# Reading a nanobody interface on a CopY-family repressor

Target, a CopY-family transcriptional repressor from Caulobacteraceae (possibly one domain of it): MIDSLPRREREVFETLCRLETGATADVRAALADPLSDSAVRTLLVRLESKGLVERSPGAHGVVYRPAQATPRPSRSGPCAG
Starting nanobody, numbered sequentially along the chain: QVKLEESGGGLVQAGGSLRLSCAASGSTSSILLMGWFRQAPGKEREFVADILTNNGKTYYADSVKGRFTIYRDNYKNTVYLQMNSLKPEDTAVYYCNAITLSYPGEYWGQGTQVTVSS

Nothing here was measured in a laboratory: the structures are computed, and each effect is called from how favorably a structure prediction model rates the interface.

## CDR1, CDR2 and CDR3 around Arg41, Val45 and Arg46

In the nanobody, Leu33 (CDR1) rests against the target's Val45, Leu52 (CDR2) lies against its Glu48, and the backbone of Leu101 (CDR3) hydrogen-bonds to its Arg46. What happens with Leu33 to Phe, Leu52 to Val and Leu101 to Asp together?

Prediction: The candidate is predicted to bind much worse, so the starting design remains the current lead. The model gives no reliable placement, so new contacts cannot be read. Changed side-chain size at 33 and 52 may disturb the packing, but the three effects cannot be separated.

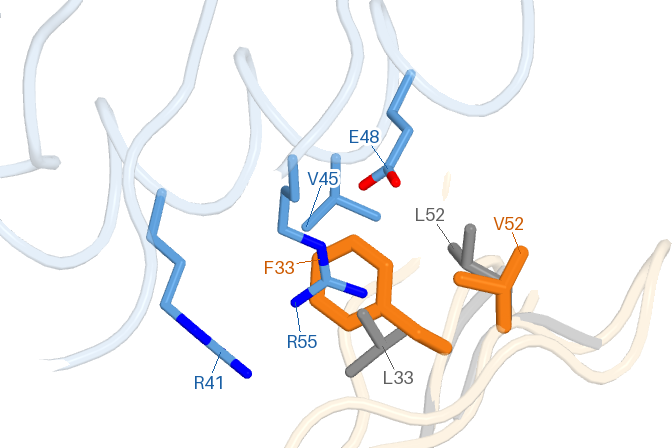
Leu33 to Phe and Leu52 to Val, laid onto the earlier design's pose, with old side chains gray, new ones orange and the target's Arg41, Val45, Glu48 and Arg55 blue. The close-ups each come from a single predicted structure, whose polar contacts are dashed; the text follows the consensus of the predictions, so the two can differ.

Asp50 (CDR2) forms salt bridges with the target's Arg41 and Arg55, while Thr100 (CDR3) offers a backbone hydrogen bond to Arg46. How does the lead respond to Asp50 to Tyr plus Thr100 to Glu?

Prediction: Predicted binding is greatly reduced, and neither mutation is kept. Tyr has no negative charge to pair with the two arginines, a likely part of the loss. The variant's own contacts are too uncertain to describe.

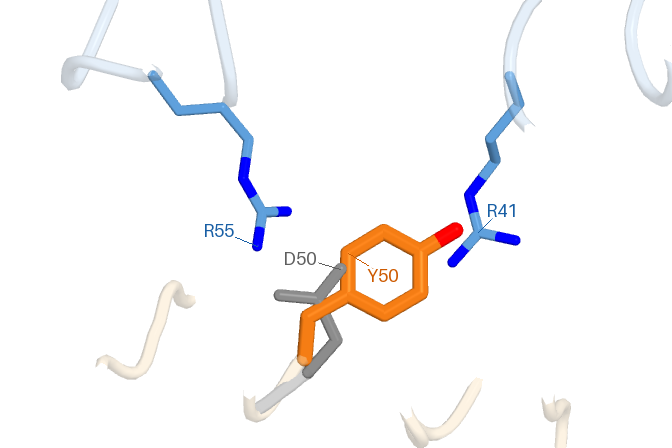
Asp50 to Tyr, laid onto the earlier design's pose, with the target's Arg41 and Arg55.

Leu32 (CDR1) covers the target's Arg46 and Ser49. Ile99 (CDR3) nestles among Arg41, Thr42 and Val45, and Ser102 (CDR3) makes only slight contact with Arg46. What do Leu32 to Gln, Ile99 to Arg and Ser102 to Asp do?

Prediction: This candidate strongly underperforms the current lead in silico, and the lead stands. Arg99 would bring positive charge close to the target's Arg41, which probably repels it. No dependable pose shows what replaces the old contacts.

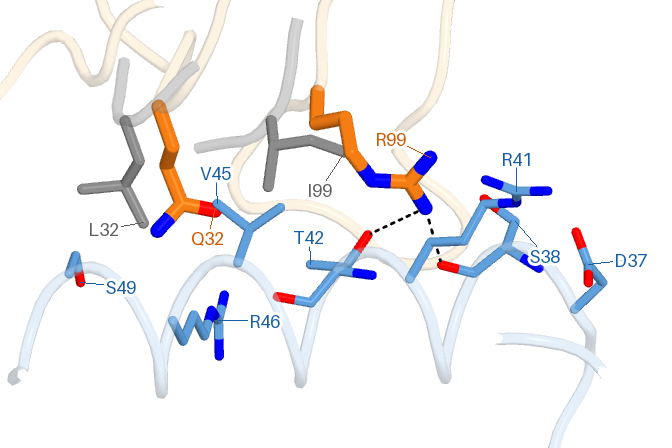
Ile99 to Arg and Leu32 to Gln, with the target's Asp37, Ser38, Arg41, Thr42, Val45, Arg46 and Ser49.

## Gly105 and the CDR1 leucines

Thr100 and Leu101 both hydrogen-bond to the target's Arg46 through their backbones, and Gly105 (CDR3) lightly touches Thr42 and Arg46. What is the effect of Thr100 to Val, Leu101 to Lys and Gly105 to Leu?

Prediction: The combination is predicted to be harmful, and the lead does not change. Lys101 would place a positive charge near Arg46, a plausible source of repulsion. The modelled pose is too unsure to test that idea.

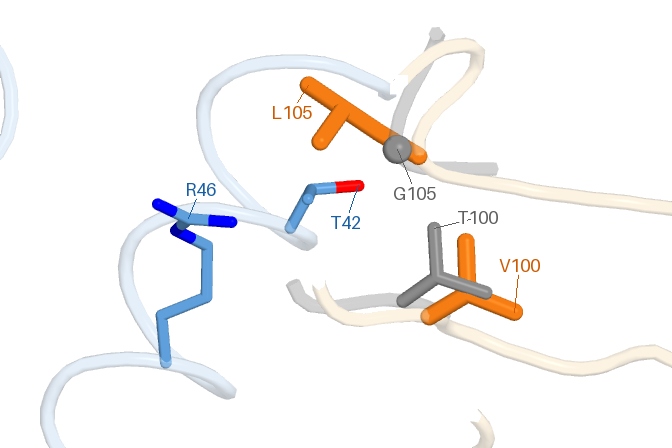
Gly105 to Leu and Thr100 to Val, with the target's Thr42 and Arg46.

Leu33 rests on the target's Val45; Asn54 (CDR2) only grazes its Ser49. Does the lead gain or lose from Leu33 to Ala with Asn54 to Leu?

Prediction: It is predicted to bind worse, and both mutations are dropped. Ala is smaller than Leu and probably covers less of Val45. Leu54's share is unknown, as the new interface is not confidently modelled.

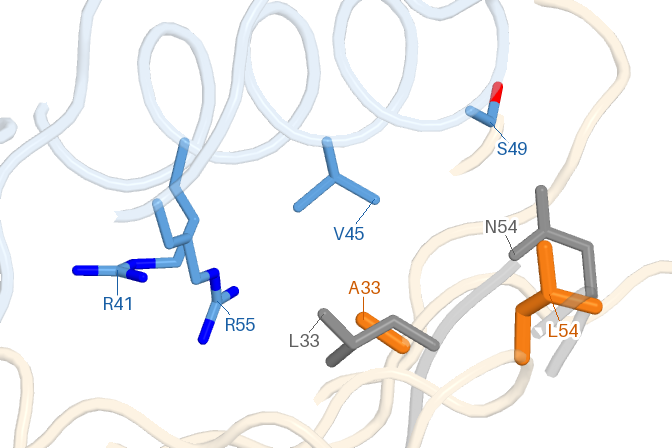
Leu33 to Ala and Asn54 to Leu, with the target's Arg41, Val45, Ser49 and Arg55.

Leu52 lies against the target's Glu48, and Gly105 has slight contact with Thr42 and Arg46. What follows from Leu52 to Val and Gly105 to Ile?

Prediction: The pair is predicted to diminish binding strongly, leaving the lead in place. Ile adds bulk where Gly has no side chain, which may crowd the contact. Without a trustworthy pose, this remains a guess.

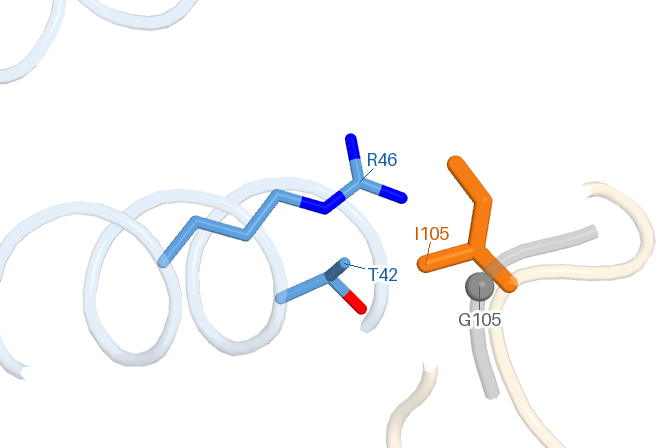
Gly105 to Ile, laid onto the earlier design's pose, with the target's Thr42 and Arg46.

Leu32 packs over the target's Arg46 and Ser49, with Gly105 near Thr42 and Arg46. How does the lead fare with Leu32 to Gly and Gly105 to Thr?

Prediction: Predicted binding is reduced, and the lead is retained. Gly32 has no side chain with which to cover Arg46 and Ser49, a likely cost. The model does not settle on contacts for the variant.

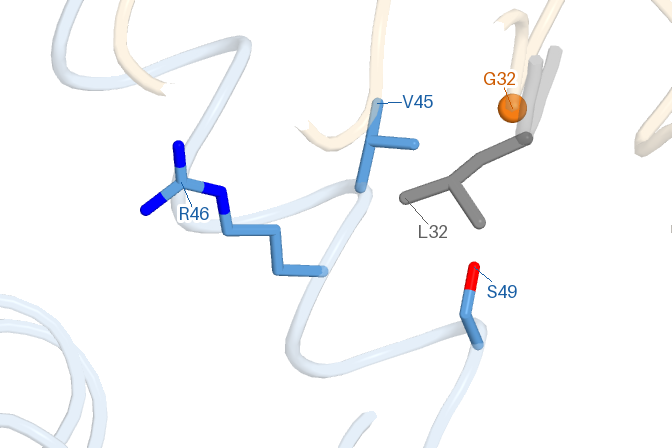
Leu32 to Gly, with the target's Val45, Arg46 and Ser49.

## Asp50 and its neighbours

Asp50 bridges the target's Arg41 and Arg55; Gly105 sits lightly by Thr42 and Arg46. What is the effect of Asp50 to Tyr when paired with Gly105 to Ser?

Prediction: The candidate is predicted to be markedly harmful, and the lead is unchanged. Losing the negative charge at 50 is again a reasonable suspect, although Ser105 could contribute. The variant's contacts stay unresolved.

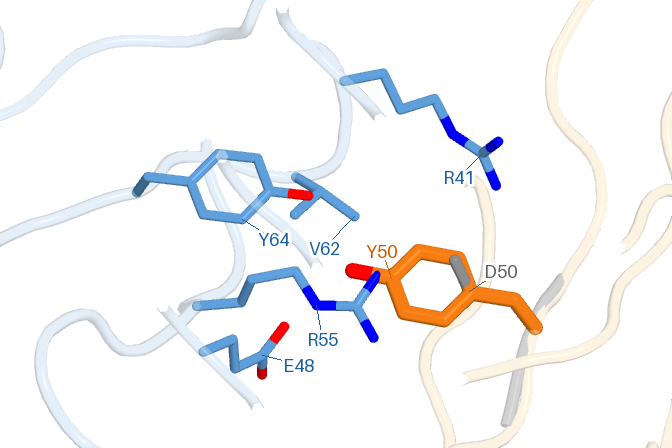
Asp50 to Tyr, laid onto the earlier design's pose, with the target's Arg41, Glu48, Arg55, Val62 and Tyr64.

Leu33 touches the target's Val45, and Asp50 pairs with Arg41 and Arg55. What do Leu33 to Asp and Asp50 to Glu do together?

Prediction: It underperforms the current lead by a wide margin in silico, so neither mutation advances. Asp33 would set a charge against hydrophobic Val45, which likely costs binding. Glu50 keeps its charge but is longer; its separate effect is hidden, and the pose is unreliable.

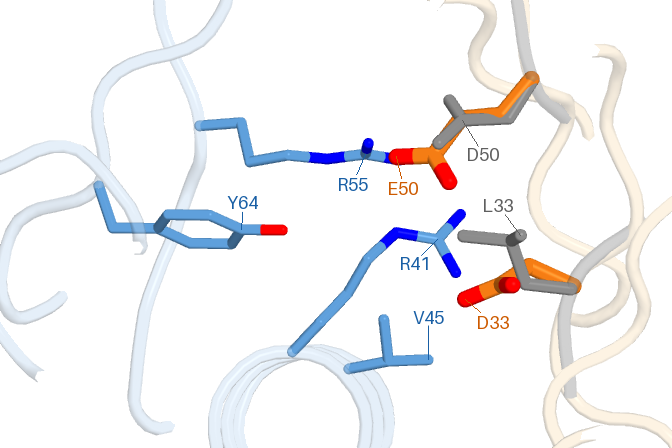
Asp50 to Glu and Leu33 to Asp, laid onto the earlier design's pose, with the target's Arg41, Val45, Arg55 and Tyr64.

Leu52 packs against the target's Glu48, Lys57 (CDR2) has no steady contact, and Thr100 hydrogen-bonds to Arg46 through its backbone. What happens with Leu52 to Gln, Lys57 to Gln and Thr100 to Trp?

Prediction: Predicted binding is worse, and the lead holds. Trp is far larger than Thr and may not fit beside Arg46. The model offers no firm contacts to confirm this or to divide the blame.

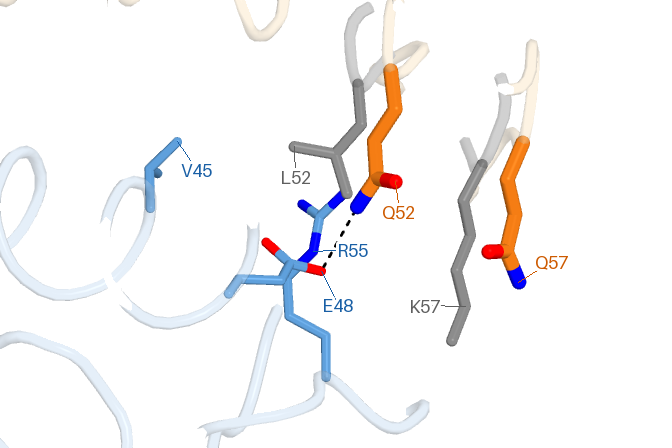
Leu52 to Gln and Lys57 to Gln, with the target's Val45, Glu48 and Arg55.

## The CDR3 loop and Arg46

Ser102 only brushes the target's Arg46, and Pro104 (CDR3) has no steady contact. What changes with Ser102 to Gly and Pro104 to Leu?

Prediction: The candidate outperforms the lead in silico, and both mutations are carried forward. Gly102 now makes a backbone hydrogen bond to Arg46, which may help; Leu104 still has no steady contact.

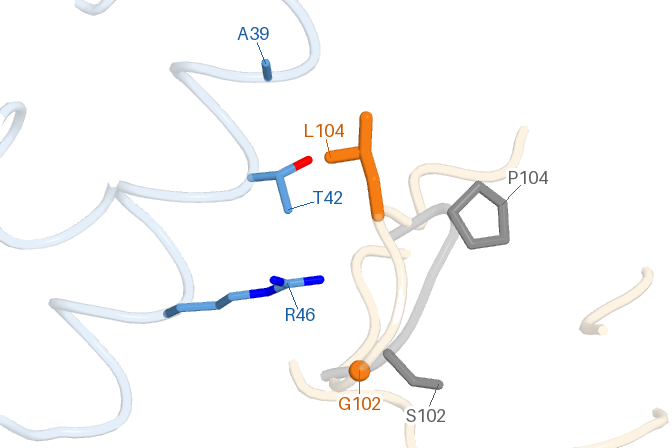
Ser102 to Gly and Pro104 to Leu, with the target's Ala39, Thr42 and Arg46.

In this lead, Tyr59 (CDR2) packs on the target's Arg55, and Ile99 on Arg41, Thr42 and Val45. How does it respond to Tyr59 to Ala and Ile99 to Ser?

Prediction: It is predicted to bind much worse, and the lead keeps Tyr59 and Ile99. Both replacements are smaller, so packing is probably lost at two places. No confident model shows the remaining contacts.

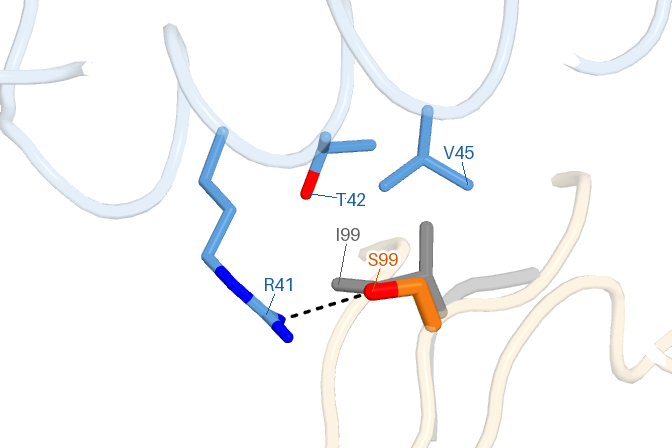
Ile99 to Ser, with the target's Arg41, Thr42 and Val45.

Leu101 now has only slight contact with the target's Arg46, while Gly102 holds it by a backbone hydrogen bond. What do Leu101 to Met and Gly102 to Asp do?

Prediction: Predicted binding is improved, and both mutations join the lead. Met101 packs on Arg46, and Asp102 keeps the backbone hydrogen bond. The added packing may explain the gain, though the mutations were not tested apart.

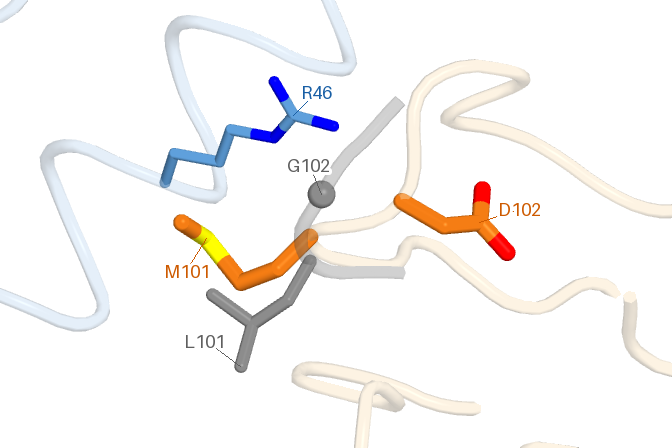
Gly102 to Asp and Leu101 to Met, with the target's Arg46.

## CDR2 over Glu48, with CDR3 beside it

Asp50 now forms its salt bridge with the target's Arg55, and Leu52 packs on Glu48. What is the effect of Asp50 to Thr and Leu52 to Met?

Prediction: The pair is predicted to be very harmful, and the lead stays as it was. Thr cannot supply the negative charge that pairs with Arg55, a likely contributor. The variant's pose is too uncertain to say more.

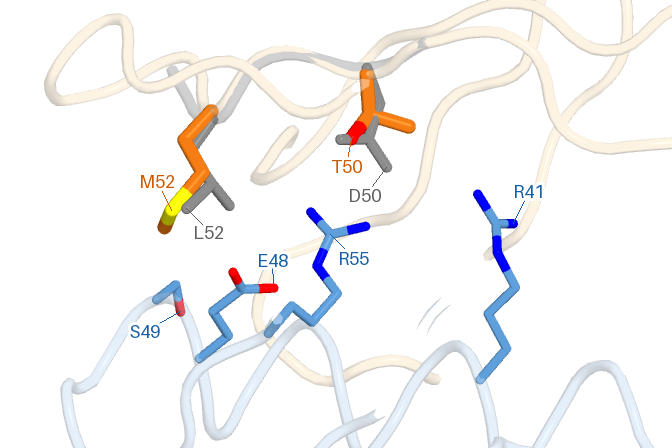
Asp50 to Thr and Leu52 to Met, laid onto the earlier design's pose, with the target's Arg41, Glu48, Ser49 and Arg55.

Leu52 packs on the target's Glu48, Thr53 (CDR2) has no steady contact, and Thr100 makes a backbone hydrogen bond to Arg46. What follows from Leu52 to Phe, Thr53 to Leu and Thr100 to Leu?

Prediction: The candidate is predicted to boost binding, and all three mutations are kept. Phe52 spreads over Val45, Glu48 and Ser49, probably thanks to its larger aromatic side chain. Leu53 still lacks steady contact, and Leu100 keeps its backbone bond. Elsewhere, Leu104 gains packing on Ala39, while Asn54 and Tyr59 lose hydrogen bonds to Ser49's backbone and to Glu48.

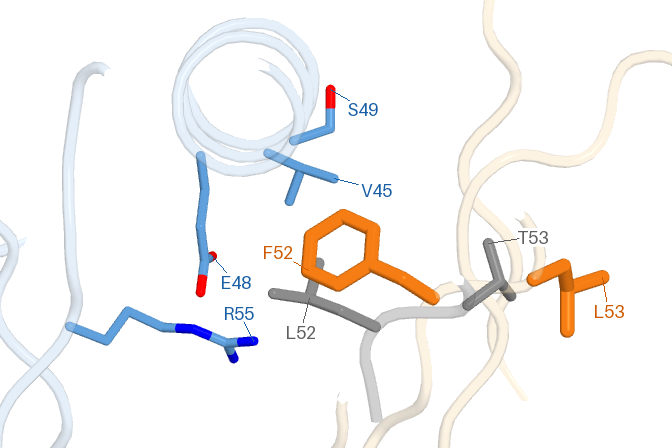
Leu52 to Phe and Thr53 to Leu, with the target's Val45, Glu48, Ser49 and Arg55.

Phe52 covers the target's Val45, Glu48 and Ser49; Asp102 lightly touches Arg46; Leu104 packs on Ala39, Thr42 and Leu43. What do Phe52 to Tyr, Asp102 to Glu and Leu104 to Val do?

Prediction: Predicted binding is reduced, and the lead is unaltered. Tyr52 keeps the packing and adds hydrogen bonds to Glu48 and Val45's backbone, so contacts at 52 do not explain the loss. Val104, which is smaller, keeps only Ala39, a possible reason.

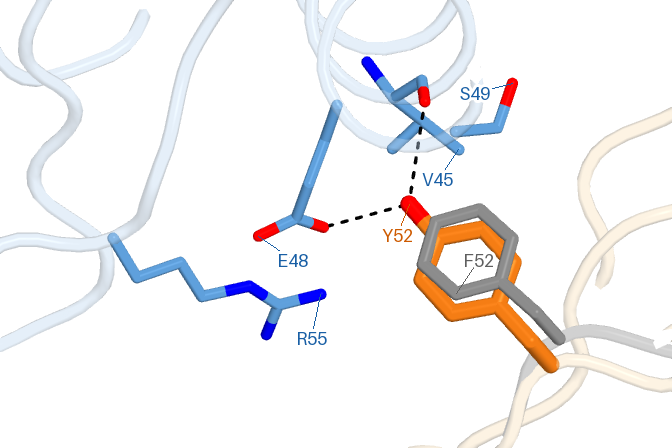
Phe52 to Tyr, with the target's Val45, Glu48, Ser49 and Arg55.

With Phe52 on the target's Val45, Glu48 and Ser49, and Asp102 just touching Arg46, how does the lead take Phe52 to Leu and Asp102 to Tyr?

Prediction: It is predicted to bind much worse, and neither mutation is adopted. Leu52 reaches only Glu48, and Leu100 loses its backbone bond to Arg46. Asp50 regains a salt bridge with Arg41, which evidently does not compensate in the model. The smaller side chain at 52 likely contributes.

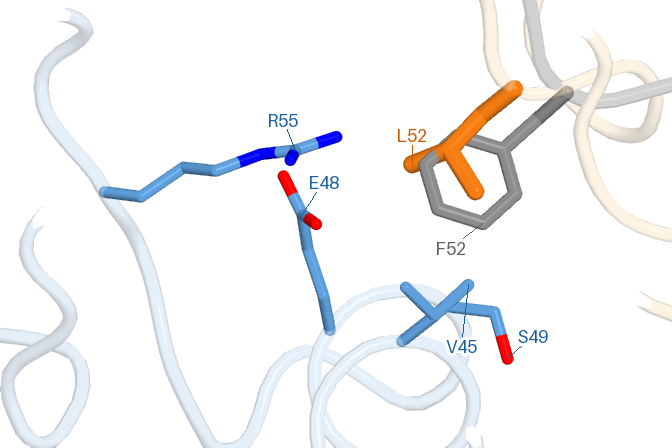
Phe52 to Leu, with the target's Val45, Glu48, Ser49 and Arg55.

Phe52 spans the target's Val45, Glu48 and Ser49, and Leu100 makes a backbone hydrogen bond to Arg46. What happens with Phe52 to Leu and Leu100 to Phe?

Prediction: The candidate falls far below the lead in silico, and the lead survives intact. Leu52 again packs only on Glu48, and Phe100 merely skims Arg46 without the backbone bond. These losses may outweigh new polar contacts from Asp50, Tyr59 and Glu106.

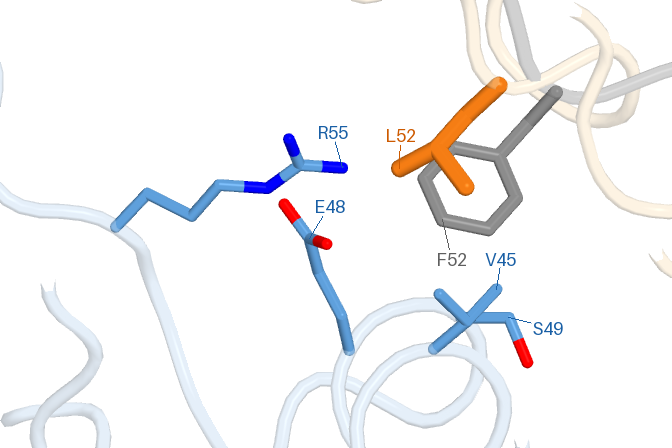
Phe52 to Leu, with the target's Val45, Glu48, Ser49 and Arg55.

Leu33 still rests on the target's Val45, and Met101 now hydrogen-bonds to Arg46 through its backbone. What is the effect of Leu33 to Asp with Met101 to Glu?

Prediction: The pair is predicted to diminish binding severely, and the lead is kept. A charged Asp33 against hydrophobic Val45 is a likely problem; Glu101's part is unclear. The model yields no dependable contacts.

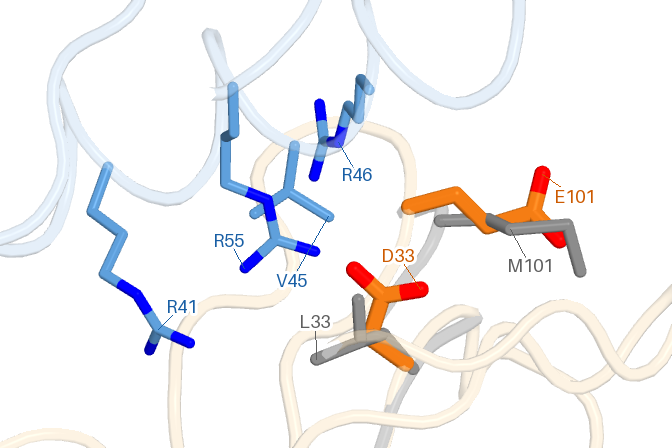
Leu33 to Asp and Met101 to Glu, laid onto the earlier design's pose, with the target's Arg41, Val45, Arg46 and Arg55.

The best design overall is therefore the lead after the Phe52 candidate. It carries Leu52 to Phe, Thr53 to Leu, Thr100 to Leu, Leu101 to Met, Ser102 to Asp and Pro104 to Leu, and is predicted to bind far better than the start.

Final nanobody: QVKLEESGGGLVQAGGSLRLSCAASGSTSSILLMGWFRQAPGKEREFVADIFLNNGKTYYADSVKGRFTIYRDNYKNTVYLQMNSLKPEDTAVYYCNAILMDYLGEYWGQGTQVTVSS

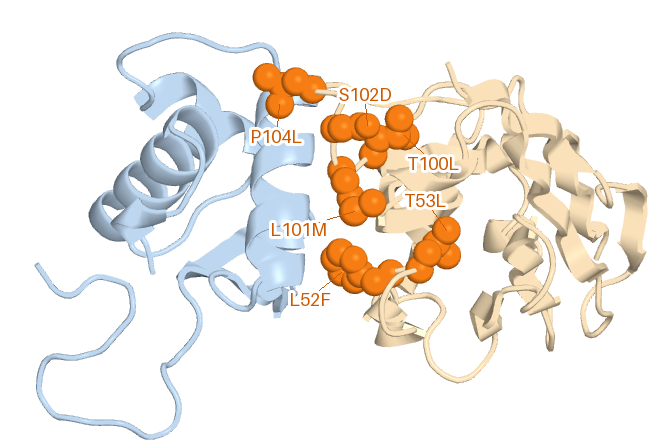
The whole final complex, with the target pale blue, the binder pale orange and the side chains that differ from the start as orange spheres.

## What this target wants from a binder

The predictions favor a hydrophobic center with charge pairing beside it. Leu32, Leu33 and Ile99 cover the stretch from Arg41 to Ser49, and every replacement tried there came in a worse candidate. Position 52 favors a broad aromatic: Phe came with a gain, while candidates with Val, Gln, Met, Tyr or a return to Leu did worse.

Position 50 favors Asp, facing Arg55 and sometimes Arg41; Tyr, Thr and even Glu accompanied losses. Around Arg46, the final CDR3 relies largely on backbone hydrogen bonds from Leu100, Met101 and Tyr103. Asp102 fared better than Glu or Tyr in that setting, and Leu104 better than Val.

The predictions advise against adding positive charge near Arg41 and Arg46, placing acid against Val45, or replacing Gly105, where Leu, Ile, Thr and Ser all came with losses. Every candidate combined mutations, so these are leanings for each position, not isolated effects.